A glutamate in a lysine- and acid-rich loop marked the binding site on the target, an HNH nuclease domain-containing protein from Porphyromonas gingivalis. The binder was a nanobody, and both chains were numbered sequentially. All structures and effects on binding described here were inferred by computation, and none was observed experimentally.

Target: MRKIIKGREPDAWLKYRCTPGAVYQRKPALADSLLLEQGYVCAYCEKRIDVQDLRVEHIKPRSQYPAQQLSYSNMVACCSGQSQGSAHCDCSKKDEEITLNLFTDALFLSISYKHDGTISSANKSWNDDINITLNLNCLSLKENRKLALEGLLEIIKKEDYSQGVLKRLKARYEAKDKGHKFAEYRGIILYYIDKKLSP

Starting nanobody: QVQLQESGGGLVQPGGSLRLSCAASGFTISLASMRWYRQAPGEEREFVAFIVSGGGSTNYADSVKGRFTISRDNGKNTLYLQMNSLKPEDTAVYFCVARRPGRPASWGQGTQVTVSS

The predicted pose of the binder on its target:
């Protein structure tokens, strides 16, 4: 899980939401803006997403907060949360509120990972959001994060665990690629790199 | 103090039915999102069913869809899980879980369900 930096809403979305009687409707400009902003990864689990499979996530749910249904700052892109054996992300959250805030450093700094792919937060309420509401420790997601970490370890072993390699890898995983994409599951990757760079 | 107490577990034959109850105290059940989880020996806790706060929106694990029904009685401050067409693989300890806005989750102690001939 990585901090999301909210950018400016697209002009086409602003024009739509200012139309009298406008209600939430997924518009191409909205979807494209959220995807580009997030580097084409799910806001919660960091799975690869695109225009074909994203869900526009209302952080304050529409059913309980109809006045915020058009607010760009209330929206992120996430996956459907369908996985083998378990729902996560949108399918697990439904209309439930979360207490964690994807737009703050406080959440990011509270996050820890284990080598088995487990994600946790030092904040009890945010940890319950992770484990219960979003179900981010379901078996498929733990395995995917574990595989991502194993891929990093393989690269580091080939490069003899040097500080220069770790710094280059950090810069690589902090940036979008040429296709404007972040790497999948870069949260556990960057967490491990930072631990290895710490004194 | 917030407490959740499960009951209604027991031994049942395959194809049978049970209704689990989860009595809540210290909060109003309709103001919380409620879930059932289960855990078989040596396995991780598994999501079973969900009912959203204040409403009737529900969600089920694929393994129990069409067989299990989550509901609540706000007058009794109690959550239910109606389990029909029970299978040996439904054998587990069943937990109810409450999430109140801005609060950590509250867990019950669990009730054993055993499906066996």
């Amino acid at each position: 899980m990585r901090k999301i930096i909210k950018g400016r809403e697209p002009d086409a979305w602003l024009k739509y939401r200012c139309t009298p009687g406008a209600v939430y409707q997924r518009k191409p400009a909205l979807a494209d803006s959220l995807l580009l902003e997030q580097g084409y990864v799910c806001a919660y689990c960091e799975k690869r997403i695109d225009v074909q499979d994203l869900r526009v996530e209302h952080i304050k749910p529409r059913s309980q907060y109809p006045a915020q249904q058009l607010s760009y700052s209330n929206m992120v892109a996430c996956c459907s949360g369908q996985s083998q054996g378990s729902a996560h992300c949108d399918c697990s959250k439904k209309d439930e509120e979360i207490t964690l805030n994807l737009f703050t450093d406080a959440l990011f700094l509270s996050i820890s990972y284990k080598h088995d792919g487990t994600i946790s937060s030092a904040n009890k309420s945010w940890n319950d959001d992770i484990n219960i509401t979003l179900n981010l420790n379901c078996l498929s997601l733990k395995e995917n994060r574990k595989l991502a970490l194993e891929g990093l370890l393989e690269i580091i072993k080939k490069e003899d665990y040097s500080q220069g390699v770790l710094k280059r890898l950090k810069a690589r995983y902090e940036a979008k690629d040429k296709g404007h994409k972040f790497a999948e599951y870069r949260g556990i990757i960057l967490y491990y790199i930072d631990k290895k760079l710490s004194p | 103090q917030v407490q959740l107490q499960e009951s209604g577990g027991g031994l049942v034959q395959p194809g049978g039915s049970l209704r689990l109850s989860c009595a809540a105290s210290g909060f109003t059940i309709s103001l919380a999102s409620m879930r059932w989880y289960r855990q078989a020996p040596g396995e991780e806790r598994e999501f079973v069913a969900f009912i959203v706060s204040g409403g009737g929106s529900t969600n089920y694990a694929d393994s129990v869809k069409g067989r299990f029904t989550i509901s609540r009685d706000n007058g009794k401050n109690t959550l239910y899980l109606q389990m029909n067409s029970l299978k040996p693989e439904d054998t587990a300890v069943y937990f109810c879980v409450a999430r109140r806005p801005g609060r950590p989750a509250s867990w019950g102690q669990g009730t054993q369900v055993t499906v066996s001939s």

In the starting model, binder Arg35 formed a salt bridge with that glutamate, target Glu96. Binder Phe50 and Asn59 lay against target Lys94 in the same loop, while binder Arg99, Ala105 and Trp107 met a helical patch around target Asp128 and Ile132. Each step made one or more swaps in the template, the best design up to that point, and was compared with it.

In step 1, R35A with G102R was expected to weaken binding. No reliable pose emerged. Alanine could not reproduce the salt bridge from Arg35, in CDR1, to target Glu96, and would cover less of target Ile132. That loss was a plausible cause, although arginine also added bulk and charge in CDR3, where Gly102 had only grazed target Thr99.

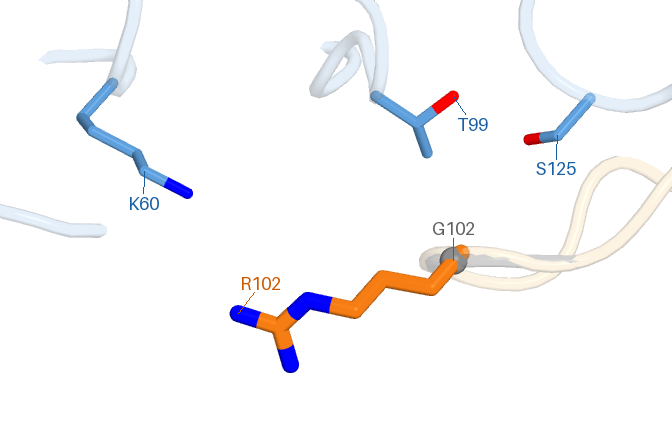
G102R overlaid on the template's pose near target Lys60, Thr99 and Ser125, with the old side chain gray, the new one orange and target residues blue. In every panel, a dashed line is a polar contact in that particular model; a bond that most other predictions lack is treated as absent in the text.

When F50Q was put into the binder in step 2, predicted affinity fell. The Phe50 ring, in CDR2, had rested on target Lys94, and the variant could not be placed with confidence. A flat aromatic face probably suited the lysine's hydrocarbon stem better than a flexible amide did.

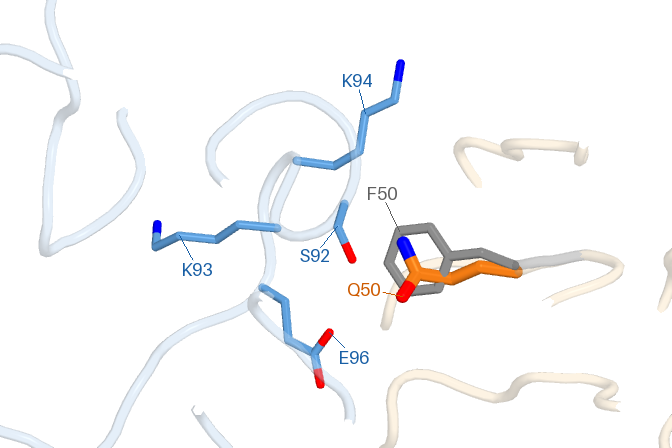
F50Q overlaid on the template's pose near target Lys94 and Glu96.

For step 3, our model estimated that R99N diminished binding. Arg99, in CDR3, had formed a salt bridge with target Asp129, hydrogen-bonded to Thr133 and the Asp128 backbone, and leaned on Ile132. Short, neutral asparagine presumably could not sustain this network, and the pose became uncertain.

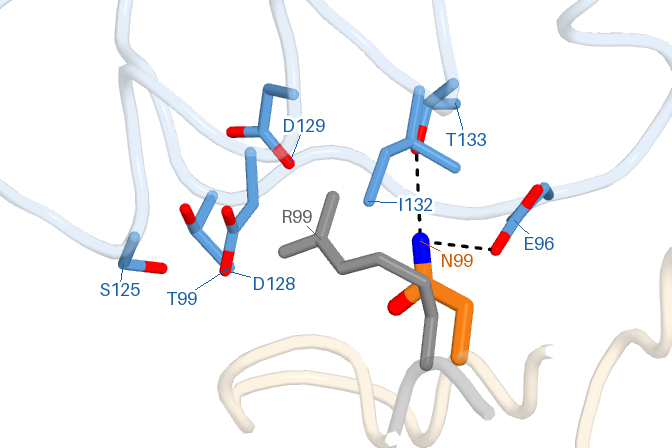
R99N with target Asp128, Asp129, Ile132 and Thr133.

Introducing R35K and R99L in step 4 gave a predicted decline in binding. Lysine kept the charge facing target Glu96 but lacked arginine's forked tip, and leucine offered no polar partner for target Asp129 or Thr133. No dependable pose resulted, and either swap could have been responsible.

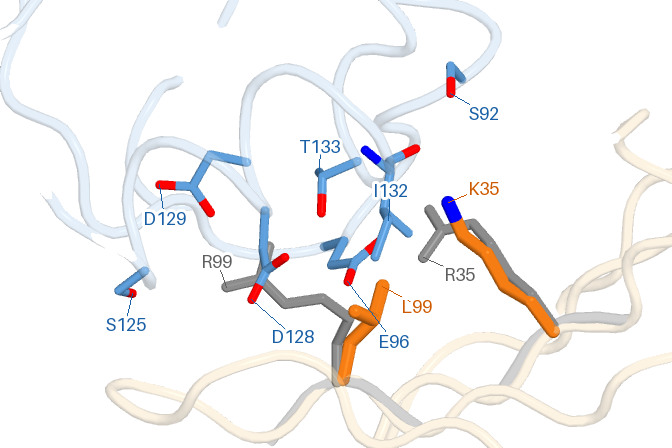
R99L and R35K overlaid on the template's pose near target Glu96, Asp129 and Ile132.

In step 5, S33A, V52N and P104S together were expected to improve binding. In CDR2, Asn52 donated a hydrogen bond to target Asp95, which valine had merely brushed. Ala33 in CDR1 and Ser104 in CDR3 kept their predecessors' contacts with target Glu96 and Lys124, respectively. The new bond may have helped, but this step could not apportion credit. All three swaps entered the template.

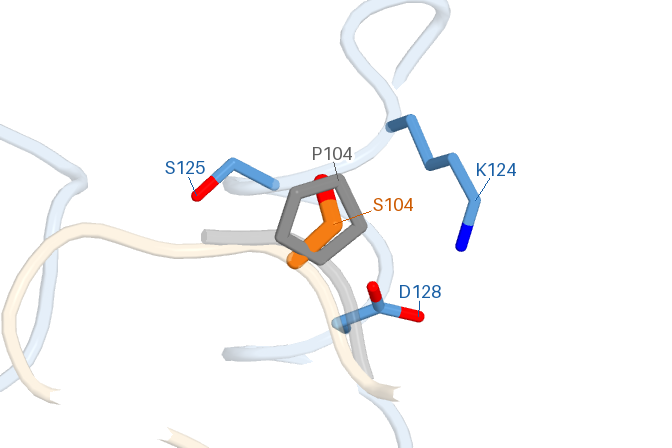
P104S with target Lys124, Ser125 and Asp128.

With P101I in the binder at step 6, computed affinity dropped. Isoleucine settled against target Glu97, which proline had scarcely reached, so the added contact brought no benefit. A greasy side chain may have suited that acid poorly, or CDR3 may have needed proline's rigidity.

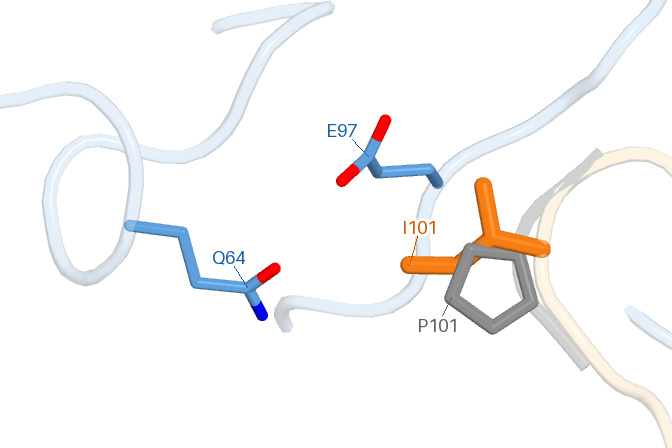
P101I with target Gln64 and Glu97.

Our model estimated that the step 7 reversion, S104P, reduced binding. Both residues lay against target Lys124, while binder Arg99 gained a hydrogen bond to the target Asp128 backbone and lost its packing on Asp129. These shifts offered no clear explanation, but the isolated swap showed that serine was favored over proline in this template.

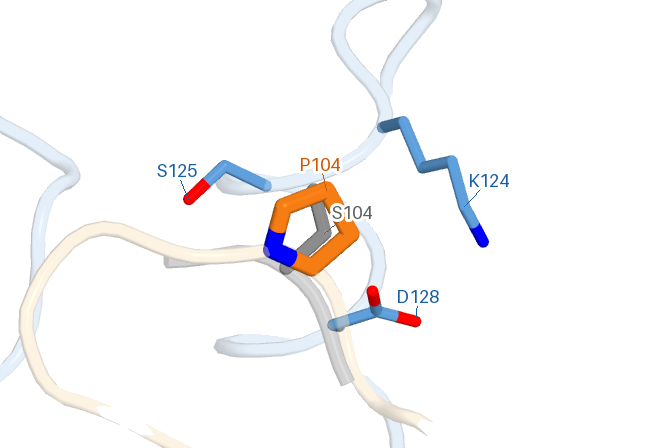
S104P with target Lys124, Ser125 and Asp128.

Step 8 introduced R35V and A105G, and a large predicted decline in binding followed. Valine could not pair with target Glu96. Glycine removed the methyl group from a CDR3 residue that had both nestled against target Asp128 and hydrogen-bonded to it through the binder backbone. Both losses may have contributed to the lack of a convincing pose.

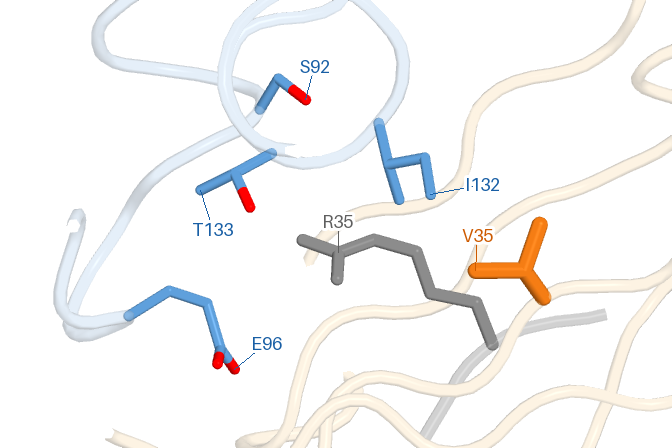
R35V with target Glu96, Ile132 and Thr133.

In step 9, F50Y, N52T and G102M were expected to weaken binding. Tyr50 stayed on target Lys94 and Met102 reached target Glu97 and Thr99, but Thr52 lost the hydrogen bond to target Asp95, and binder Asn59 no longer rested on Lys94. The lost contacts may have outweighed the new ones, though no swap could be blamed individually.

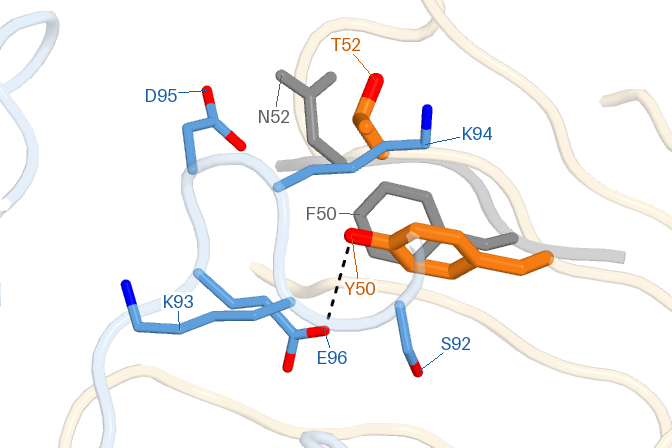
F50Y and N52T with target Lys94, Asp95 and Glu96.

When R35H, S57Q and N59F went into the binder in step 10, predicted affinity fell steeply. The pose was unresolved. Histidine, shorter and mostly neutral, was probably a poor partner for target Glu96. In CDR2, phenylalanine could not replicate the Asn59 hydrogen bond to the target Cys91 backbone, and glutamine enlarged a position that had only skimmed target Lys94.

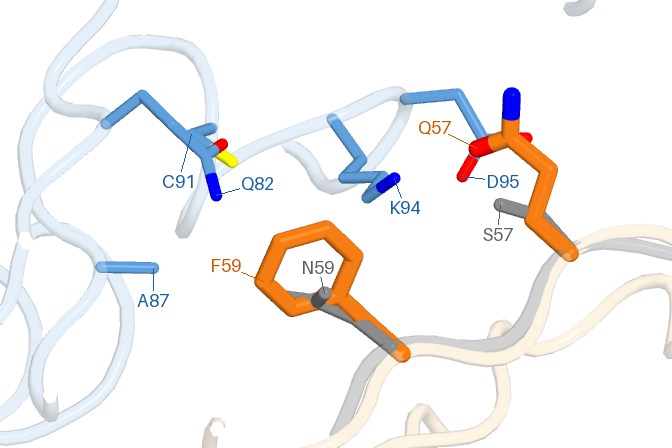
N59F and S57Q overlaid on the template's pose near target Ala87, Cys91 and Lys94.

For step 11, our model estimated that S57R with A105V greatly diminished binding. Arginine would bring positive charge near target Lys94, and branched valine might crowd target Asp128 where alanine had fitted closely. Without a trustworthy pose, neither explanation could be checked.

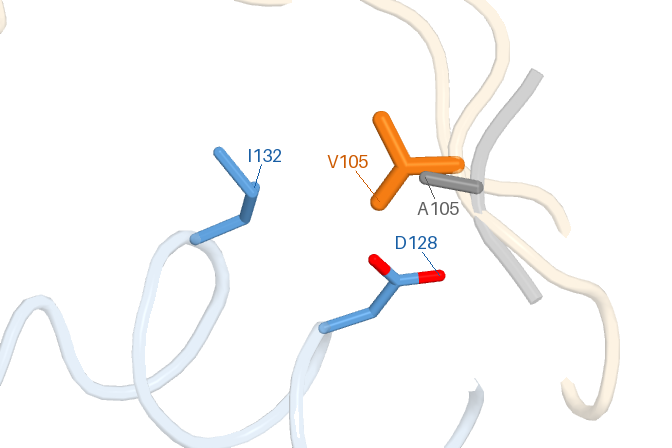
A105V with target Asp128 and Ile132.

Introducing N59M in step 12 yielded a predicted improvement in binding. Methionine gave up the hydrogen bond to the target Cys91 backbone, kept contact with Lys94 and extended to Ala87. A flexible, nonpolar chain apparently served better between the target's alanine and lysine stem than that polar bond had. Met59 joined the template.

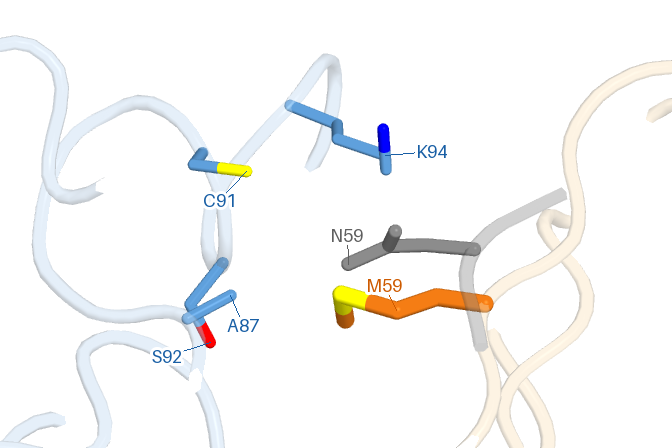
N59M with target Ala87, Cys91 and Lys94.

In step 13, R35E with S104Y was expected to weaken binding substantially. Glutamate replaced the salt bridge to target Glu96 with likely repulsion, while tyrosine put a large ring where serine had met target Lys124. No reliable pose was found, and the two effects could not be separated.

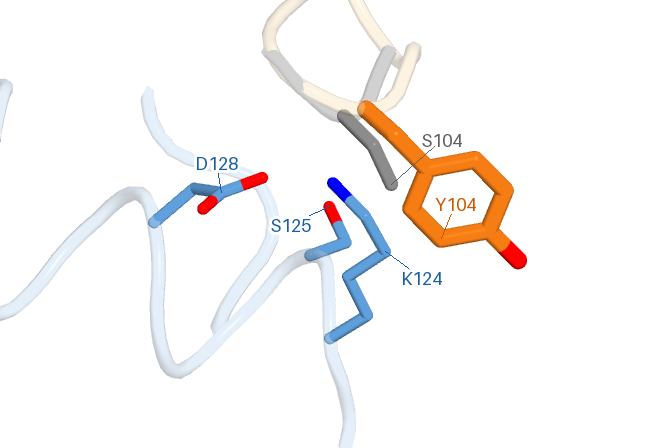
S104Y overlaid on the template's pose near target Lys124, Ser125 and Asp128.

With S57D, M59E and G102T in the binder at step 14, computed affinity fell sharply. Yet both new acids formed salt bridges with target Lys94, Glu59 still touched target Ala87, and binder Arg35 gained a hydrogen bond to the target Ser92 backbone. Thr102, like glycine, hardly met target Thr99. The contacts did not account for the result, although stripping water from two neighboring carboxylates may have cost more than their salt bridges returned.

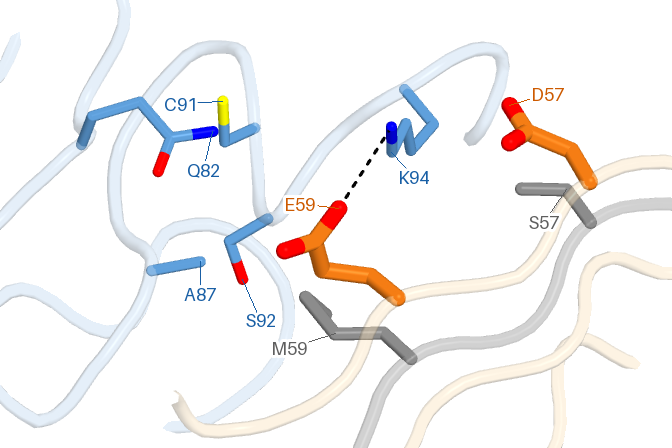
M59E and S57D with target Ala87, Ser92 and Lys94.

Our model estimated that A32S with M59N, in step 15, markedly reduced binding. Position 32, in CDR1, had no stable target contact before or after. Asn59 recovered its bond to the target Cys91 backbone but left Ala87 and Lys94, while binder Arg35 and Ser57 gained hydrogen bonds to the target Ser92 backbone and Lys94, respectively. As in step 12, nonpolar packing seemed more valuable here, though an indirect effect of Ser32 remained possible.

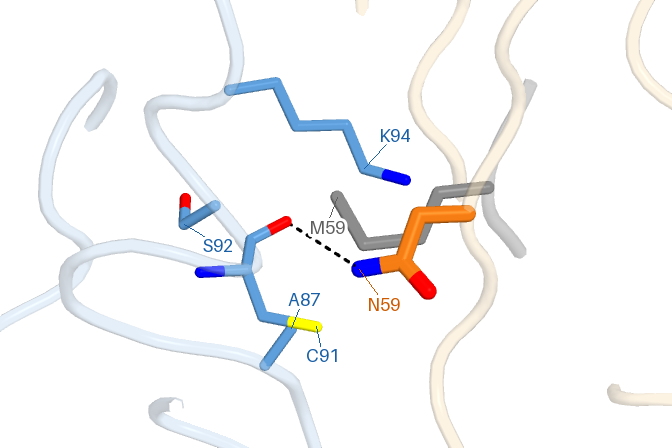
M59N with target Ala87, Cys91 and Lys94.

Step 16 introduced G102E and S104R, bringing a large predicted loss of binding. Arginine would face the like charge of target Lys124, and glutamate removed glycine's flexibility near target Thr99. Either could have unsettled CDR3, and the variant had no well-defined pose.

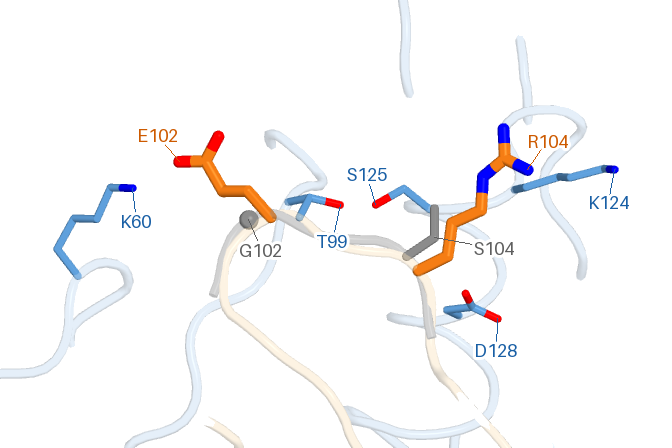
S104R and G102E with target Lys60, Thr99 and Lys124.

In step 17, F50Y with R103K was expected to improve binding. Tyrosine preserved the aromatic contact with target Lys94, and Lys103 in CDR3 remained as peripheral to target Thr99 and Ser125 as arginine had been. Binder Asp62 lost a hydrogen bond to the target Gly85 backbone. The contacts left the gain unexplained, and both swaps were kept without either earning sole credit.

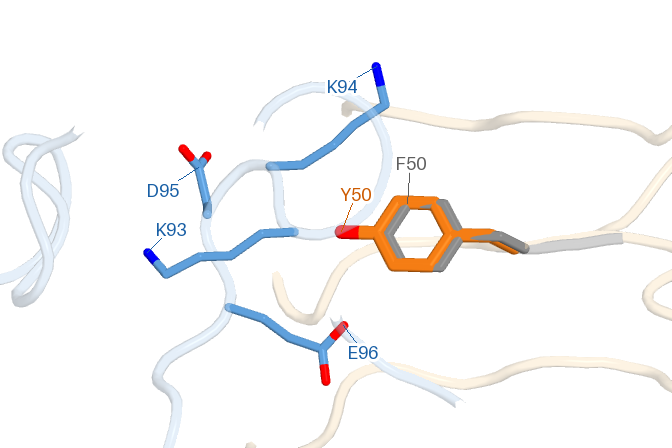
F50Y with target Lys94, Asp95 and Glu96.

The step 17 design was the best overall. It carried S33A, F50Y, V52N, N59M, R103K and P104S, had a confidently modelled interface, and was predicted to bind far better than the starting nanobody.

Final nanobody: QVQLQESGGGLVQPGGSLRLSCAASGFTISLAAMRWYRQAPGEEREFVAYINSGGGSTMYADSVKGRFTISRDNGKNTLYLQMNSLKPEDTAVYFCVARRPGKSASWGQGTQVTVSS

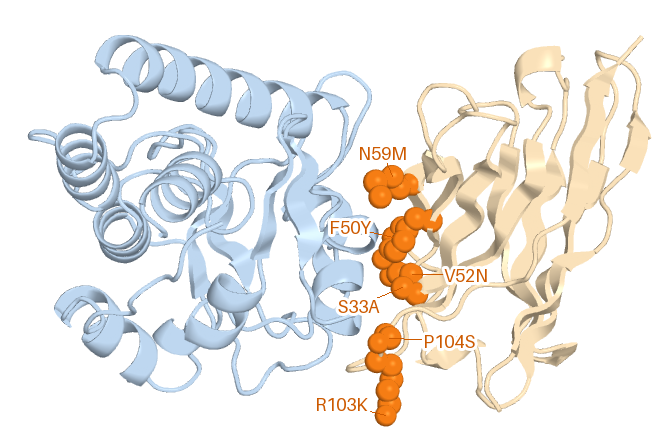
The final complex, with the target pale blue, the binder pale orange and side chains that differ from the start shown as orange spheres.

Taken together, the predictions favored binder arginines at positions 35 and 99, paired with target Glu96 and Asp129, with both joining binder Trp107 against target Ile132. Every variant lacking either arginine lost its pose, although Arg35 was never changed alone. Around target Lys94, they favored an aromatic ring at binder position 50 and a flexible, nonpolar methionine at 59 that also reached target Ala87. Small residues accompanied these in the best design: Ala33 on target Glu96, Ser104 on target Lys124 and Ala105 on target Asp128. Binder Asn52 was retained, but its bond to target Asp95 was not among the final design's principal contacts.

The predictions disfavored glutamine at binder position 50, isoleucine at 101 and proline at 104. On the weaker evidence of combined swaps, they also argued against paired acids at 57 and 59, arginine near the target's lysines, bulk at 102 or 104, and replacing Ala105. Additional salt bridges or hydrogen bonds did not by themselves signal better predicted binding.